Q: The target is a bacterial polymerase nucleotidyl transferase domain-containing protein: MTIRSLSQSKKFKNLLKVYRVKRLALFGSYAAGKPEKRSDVDFLVEFEPEADLLDQVGLQQDLERFLKKKVDVVTPNSLSKYFRDDVLRKAVYL

The starting binder is a nanobody: QVQLVESVGGLVQPGDSLRLSCAASGPGASVYDIAWFRQVPGKEREFVSHIDSDGDTKYADSVEGRFTISRDSAKRTVYLQMNTLAPEDTAAYYCAAGLNVIDDDLRPSEFDSWGQGTLVTVSS

Predicted complex (target, then binder):
Amino acid sequence: MTIRSLSQSKKFKNLLKVYRVKRLALFGSYAAGKPEKRSDVDFLVEFEPEADLLDQVGLQQDLERFLKKKVDVVTPNSLSKYFRDDVLRKAVYL
Amino acid sequence: QVQLVESVGGLVQPGDSLRLSCAASGPGASVYDIAWFRQVPGKEREFVSHIDSDGDTKYADSVEGRFTISRDSAKRTVYLQMNTLAPEDTAAYYCAAGLNVIDDDLRPSEFDSWGQGTLVTVSS
């Protein structure tokens, strides 16, 4: 299973539901299709309103276990204003 | 992260039955695969049985037909029903949890969390 085909995984969808994810996108090297072997998987995540910081931390930890790769979970509002528009434009929604 | 607590094992006679349980707690526990392994002193941990989050089961050849793994409706407790026990089933039994367990590669390294283990002794 490739990172870009994650939306086809039932387990992945169930993890998102458990952690109150509204929608999720790839950004960075995996969104560009040019990852190196040790590249982090960068996710841009929009959470449901009732989600809290424990949901964000738990999601990152379980995604790392699920993918067996280092994962970074960020929200749109946490992006640097210098890069936010570029990241949002290039994001690959899953 | 998922935490696992096994039930107390026991001392039984050949031919007896015993039921072990593994209670999983923590966010996401219901999404994890659960497996049972067993270990005899001086040997590596041996796969016994596996149940995925969809309820699909697998068994080691040595226990198939005698042991049954099941999961409650909330997917937080997993049971191992052990029937027709024999002295060769004597071991420490461990439950283990993993998120990305490859079906044909049920090695201990595929599991992220482990219970403390519980001793099952079948008299000889």
């Amino acid at each position: 299973m490739t990172i870009r085909s994650l939306s086809q995984s039932k387990k992945f969808k169930n993890l998102l539901k458990v952690y109150r994810v509204k929608r999720l996108a790839l950004f960075g090297s995996y969104a560009a299709g040019k990852p190196e072997k040790r590249s982090d998987v960068d996710f841009l995540v929009e959470f449901e309103p009732e989600a809290d910081l424990l949901d964000q931390v738990g999601l990152q930890q379980d995604l790392e276990r699920f993918l067996k790769k280092k994962v970074d979970v960020v929200t749109p509002n946490s992006l640097s204003k210098y890069f936010r528009d570029d990241v949002l434009r290039k994001a690959v929604y899953l | 992260q998922v935490q696992l607590v096994e039930s107390v094992g026991g001392l039984v006679q050949p031919g007896d039955s015993l039921r072990l349980s593994c209670a999983a707690s923590g966010p996401g526990a219901s999404v994890y695969d659960i497996a049972w392994f067993r270990q005899v002193p001086g040997k590596e941990r041996e796969f016994v049985s596996h149940i995925d989050s969809d309820g699909d089961t697998k068994y080691a050849d040595s226990v198939e037909g005698r042991f049954t793994i099941s999961r409650d409706s909330a997917k937080r407790t997993v049971y191992l029903q052990m029937n027709t026990l024999a002295p060769e089933d004597t071991a420490a039994y461990y439950c283990a949890a993993g998120l990305n367990v490859i079906d044909d590669d049920l090695r201990p390294s595929e599991f992220d969390s482990w219970g403390q283990g519980t001793l099952v002794t079948v008299s000889s």

Where do they meet?

A: On a mostly helical target patch. Leu15, Val18, Tyr19 and Phe66 offer hydrophobic surface, alongside polar Lys11, Asn14, Asp62, Arg65 and Lys68. Numbering is sequential along each chain, without an antibody scheme. All structures and outcomes here are computed, not measured.

Q: True or false: Leu99Tyr, in the binder's CDR3, strengthens binding.

A: False; predicted binding gets far weaker. Leu99 rests against target Leu15, Asp62 and Phe66, and its backbone hydrogen-bonds to Lys11. The mutant has no reliable pose, which suggests tyrosine is too bulky here.

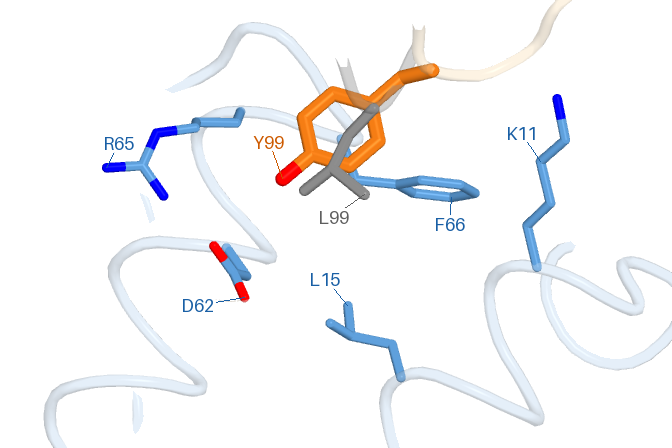
Leu99Tyr, with the old side chain gray, the new one orange, and target residues including Leu15 and Phe66 blue. Here and below, any dashes link polar atoms that lie close in one sampled model; some don't hold up in repeat predictions, and the text doesn't count them.

Q: Is Tyr32Phe in CDR1, with Ser53Arg in CDR2, tolerated?

A: No, much predicted affinity is lost, and the pose becomes uncertain. Phenylalanine lacks the hydroxyl that probably makes Tyr32's hydrogen bond to target Asp62. Ser53 only grazes target Lys11, which could repel an arginine. Either edit may be responsible.

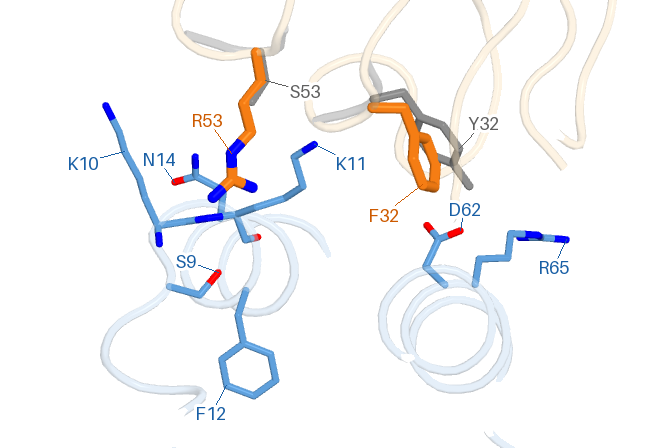
Tyr32Phe and Ser53Arg laid onto the parent's pose, near target Lys11, Asp62 and Arg65.

Q: Suppose Asp112Glu and Ser113Asp enter CDR3. What happens to binding?

A: It is predicted to improve, and this mutant becomes the parent sequence. Position 112 still lies against target Arg65, while 113, previously without a steady partner, forms a salt bridge to it. Binder Tyr32 also gains a hydrogen bond to that arginine, Gln1 a backbone bond to target Asp62, and Val31 contact with target Val18. The added charge plausibly helps, though neither edit is tested alone.

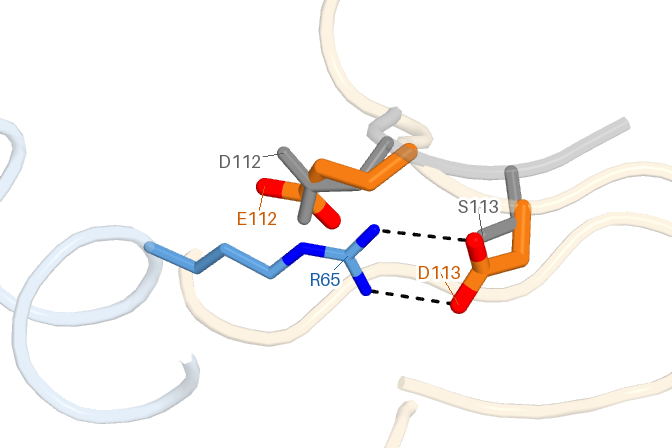
Asp112Glu and Ser113Asp beside target Arg65.

Q: Does Tyr32Met with Ser53Glu gain or lose affinity?

A: It loses heavily in the prediction, with no dependable placement. Methionine cannot reproduce tyrosine's hydrogen bonds to target Asp62 and Arg65. Glutamate might suit nearby target Lys11, but its own effect cannot be separated.

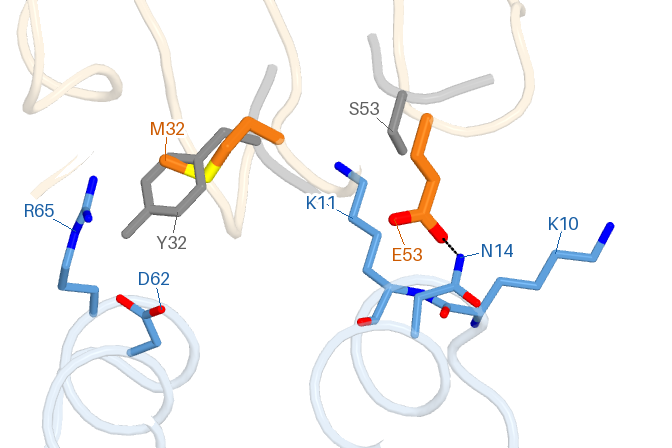
Tyr32Met and Ser53Glu with target Lys11, Asp62 and Arg65.

Q: Would Val31Leu, in CDR1, improve on the parent sequence?

A: Yes, a predicted improvement, and it carries forward. Valine touches target Lys11, Asn14, Leu15 and Val18. Leucine keeps the Asn14 and Leu15 contacts and hydrogen-bonds to Lys11 through its backbone, while binder Asn100 gains a backbone bond to target Lys68. The longer side chain may seat the loop better.

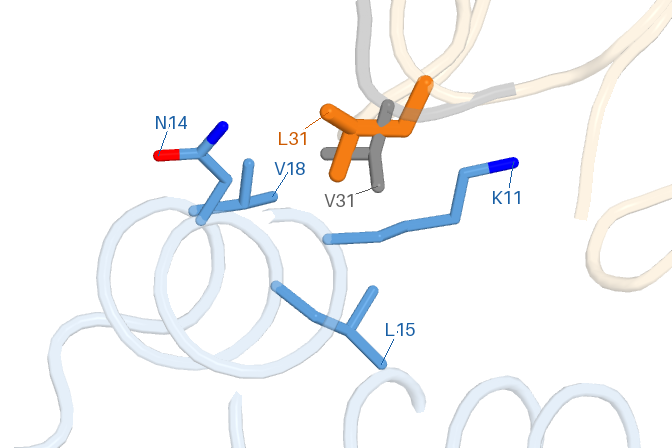
Val31Leu among target Lys11, Asn14, Leu15 and Val18.

Q: Is Leu31Phe a favourable edit?

A: No, it is predicted to be strongly unfavourable. No convincing complex emerges, perhaps because a rigid ring cannot fit where leucine meets target Asn14 and Leu15.

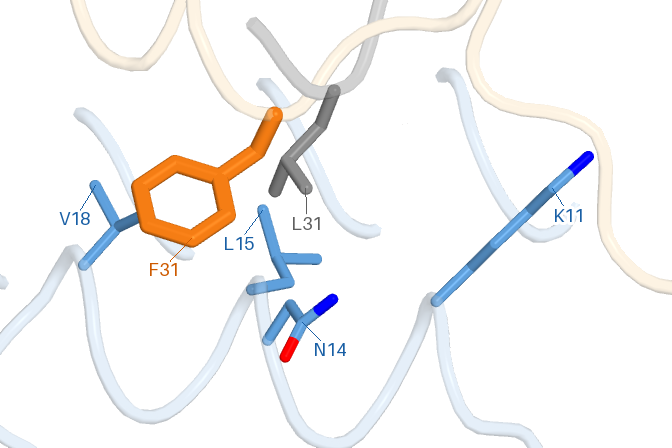
Leu31Phe beside target Asn14 and Leu15.

Q: True or false: Glu112Tyr strengthens binding.

A: False; modelled binding gets much weaker. Tyrosine still touches target Arg65, but binder Leu31 and Leu99 lose their backbone bonds to target Lys11. Replacing an acid with a large ring may disturb the fit across the interface.

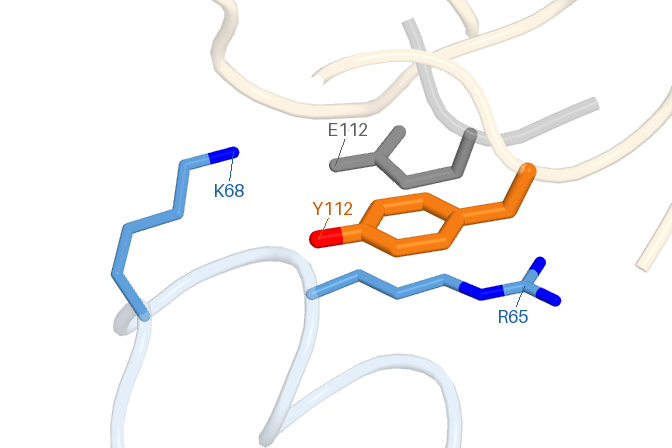
Glu112Tyr with target Arg65 and Lys68.

Q: Are Asn100Ala and Glu112Asp, both in CDR3, tolerated together?

A: No, predicted affinity falls sharply, and the binder shifts. Position 100 trades hydrogen bonds with target Phe66 and Lys68 for contact with Lys10. Position 112 leaves target Arg65 for a salt bridge with Lys11. Since the starting design accommodates Asp112, losing asparagine is the likelier cause, though unproven.

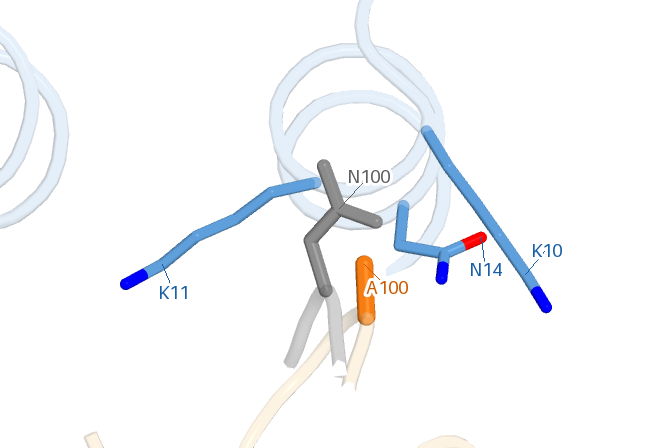
Asn100Ala, with the old binder laid onto the new pose, near target Lys10, Lys11 and Asn14.

Q: Suppose Asp113Gly is introduced. What happens?

A: Binding is expected to weaken greatly, and the pose is unresolved. Glycine removes the salt bridge to target Arg65 and may also loosen the loop.

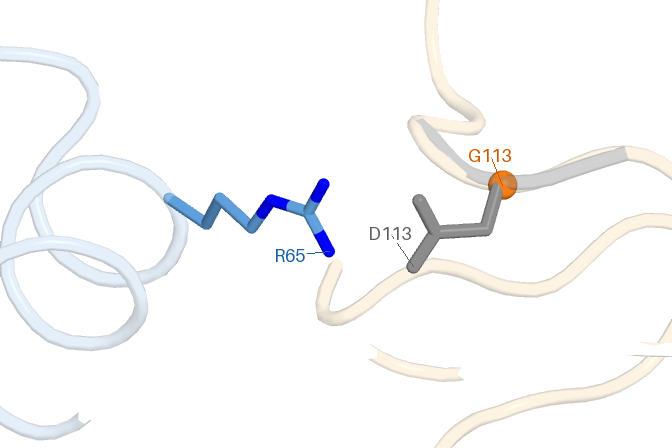
Asp113Gly laid onto the parent's pose, beside target Arg65.

Q: Does Tyr32Asn gain or lose affinity?

A: It loses a great deal of predicted affinity, leaving no trustworthy pose. Asparagine can hydrogen-bond, but is probably too short to reach target Asp62 and Arg65 as tyrosine does.

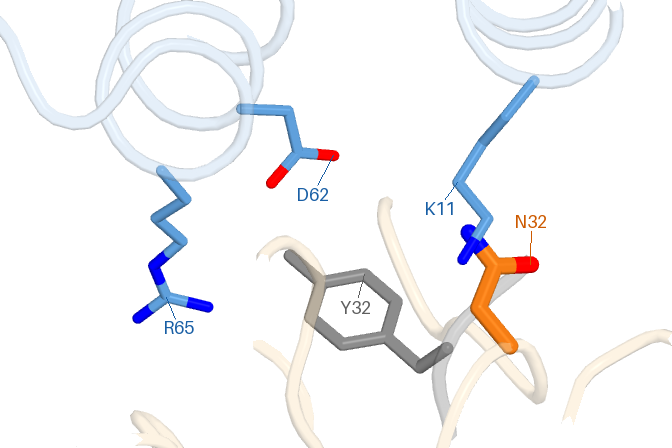
Tyr32Asn laid onto the parent's pose, near target Asp62 and Arg65.

Q: Would Leu99Tyr improve binding now that the parent sequence has changed?

A: No, it is again a large predicted setback, without a settled pose. Leucine here sits among target Leu15, Asp62, Arg65 and Phe66, apparently still with no room for tyrosine.

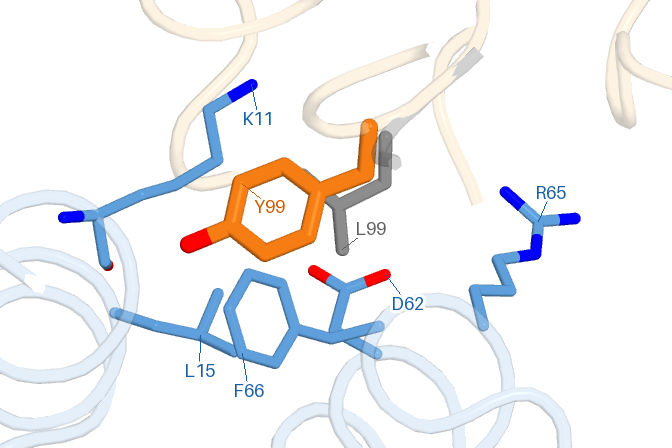
Leu99Tyr laid onto the parent's pose, among target Leu15, Asp62, Arg65 and Phe66.

Q: Is Pro27Leu, in CDR1, favourable?

A: No, it is modelled as highly unfavourable. Leucine keeps proline's contact with target Tyr19 and adds a backbone hydrogen bond to it. However, binder Leu99 parts from target Leu15, and Asn100 loses its bond to target Lys68. Proline's rigidity may matter more than the local gain.

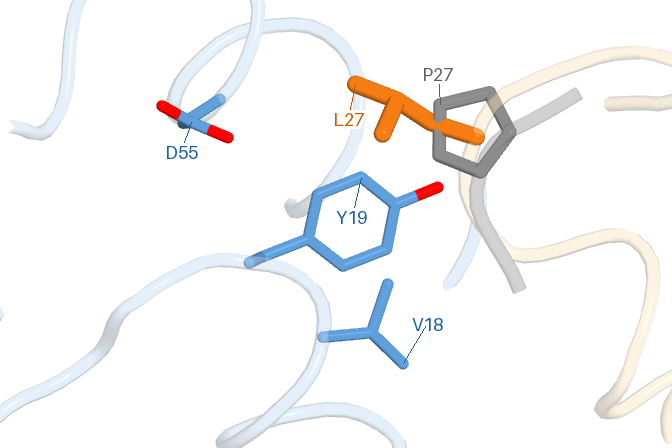
Pro27Leu near target Val18 and Tyr19.

Q: True or false: Leu99Asp strengthens binding.

A: False; predicted binding drops steeply, with no clear docking position. Aspartate would put a negative charge beside target Asp62 and give up leucine's hydrophobic contact with Leu15 and Phe66.

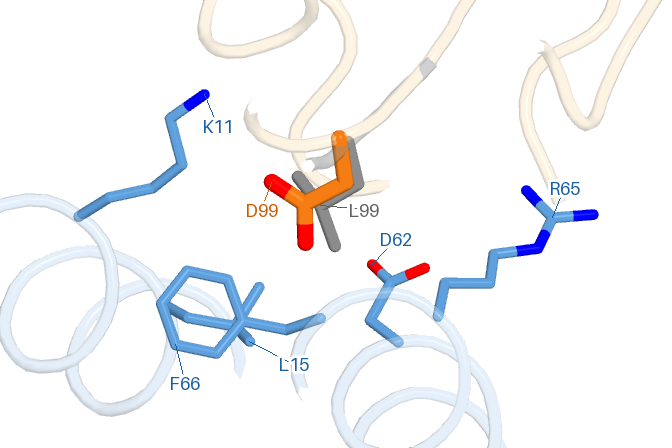
Leu99Asp laid onto the parent's pose, near target Leu15, Asp62 and Phe66.

Q: Is Gly28Ala, in CDR1, tolerated without loss of affinity?

A: Yes, predicted affinity even improves, so the edit joins the parent sequence. Glycine merely brushes target Val18, whereas alanine rests on Tyr19, although binder Gln1 loses contact with target Arg65. The methyl group probably adds hydrophobic packing and may steady the loop.

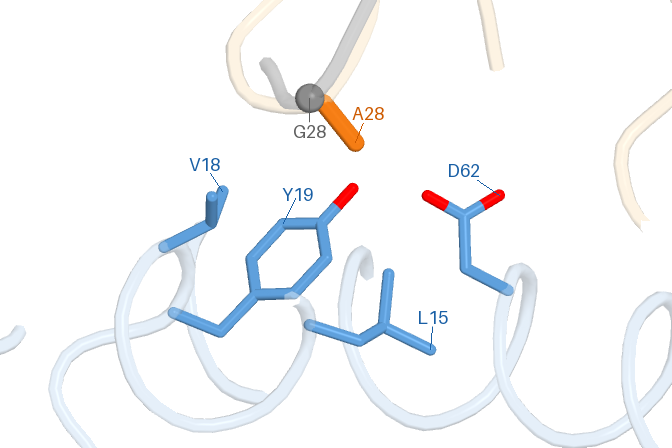
Gly28Ala near target Leu15, Val18 and Tyr19.

Q: Suppose Leu31Ile and Asn100Asp come together. What happens?

A: Binding is expected to weaken markedly. Both positions keep their packing, but 31 loses its backbone bond to target Lys11, and 100 its bonds to target Phe66 and Lys68. A new salt bridge from binder Asp54 to target Lys10 does not compensate. Aspartate lacks asparagine's side-chain hydrogen-bond donor, and isoleucine branches closer to the backbone; either could matter.

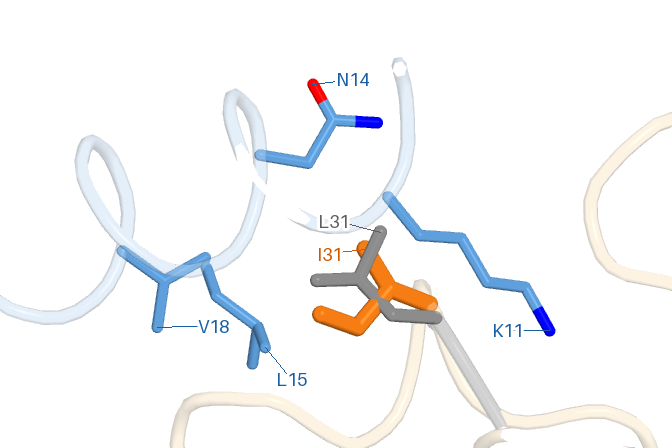
Leu31Ile with target Lys11, Asn14 and Leu15.

Q: Does Ala28Pro with Leu31Tyr gain or lose affinity?

A: It is predicted to lose substantially, and finds no credible pose. Proline may distort the loop beside target Tyr19, while tyrosine may crowd target Asn14 and Leu15, as phenylalanine seems to. The two effects cannot be told apart.

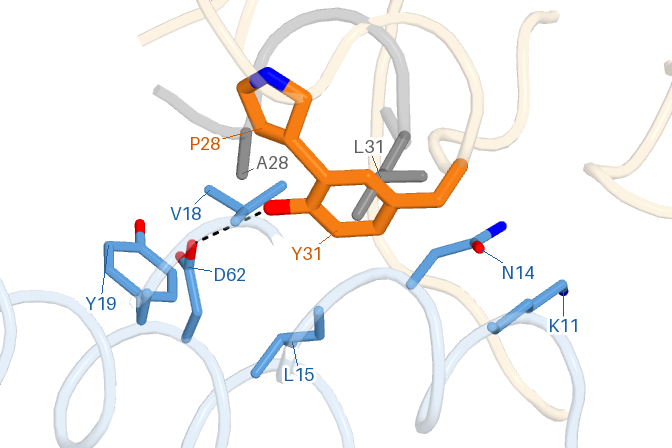
Ala28Pro and Leu31Tyr near target Asn14, Leu15 and Tyr19.

Q: Which design comes out best?

A: The one carrying Gly28Ala, Val31Leu, Asp112Glu and Ser113Asp. Its interface is confidently modelled, and it is predicted to bind far better than the start.

Its sequence is: QVQLVESVGGLVQPGDSLRLSCAASGPAASLYDIAWFRQVPGKEREFVSHIDSDGDTKYADSVEGRFTISRDSAKRTVYLQMNTLAPEDTAAYYCAAGLNVIDDDLRPSEFEDWGQGTLVTVSS

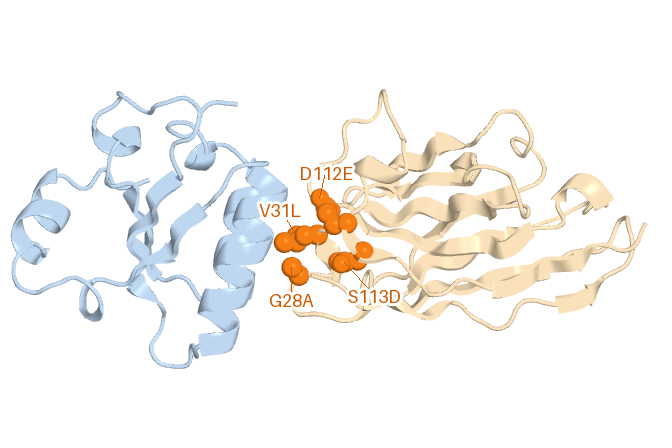
The final complex, with the target pale blue, the binder pale orange, and side chains changed from the start as orange spheres.

Q: What does this target want from a binder?

A: The predictions favour nonaromatic hydrophobic side chains of the right size: Pro27 and Ala28 against target Tyr19, Leu31 against target Asn14 and Leu15, and Leu99 against target Phe66.

Around these, they favour specific polar partners. Binder Tyr32 hydrogen-bonds to target Asp62 and Arg65, and binder Asn100 to target Phe66 and Lys68. The binder's Asp33, Glu110 and Asp113 pair with target Lys11, Lys68 and Arg65 respectively, though the first two are never varied. Binder Glu112 also lies against that arginine.

They argue against aromatic rings at binder positions 31, 99 and 112, an acid at 99, and replacing Pro27, Tyr32, Asp113 or, less certainly, Asn100.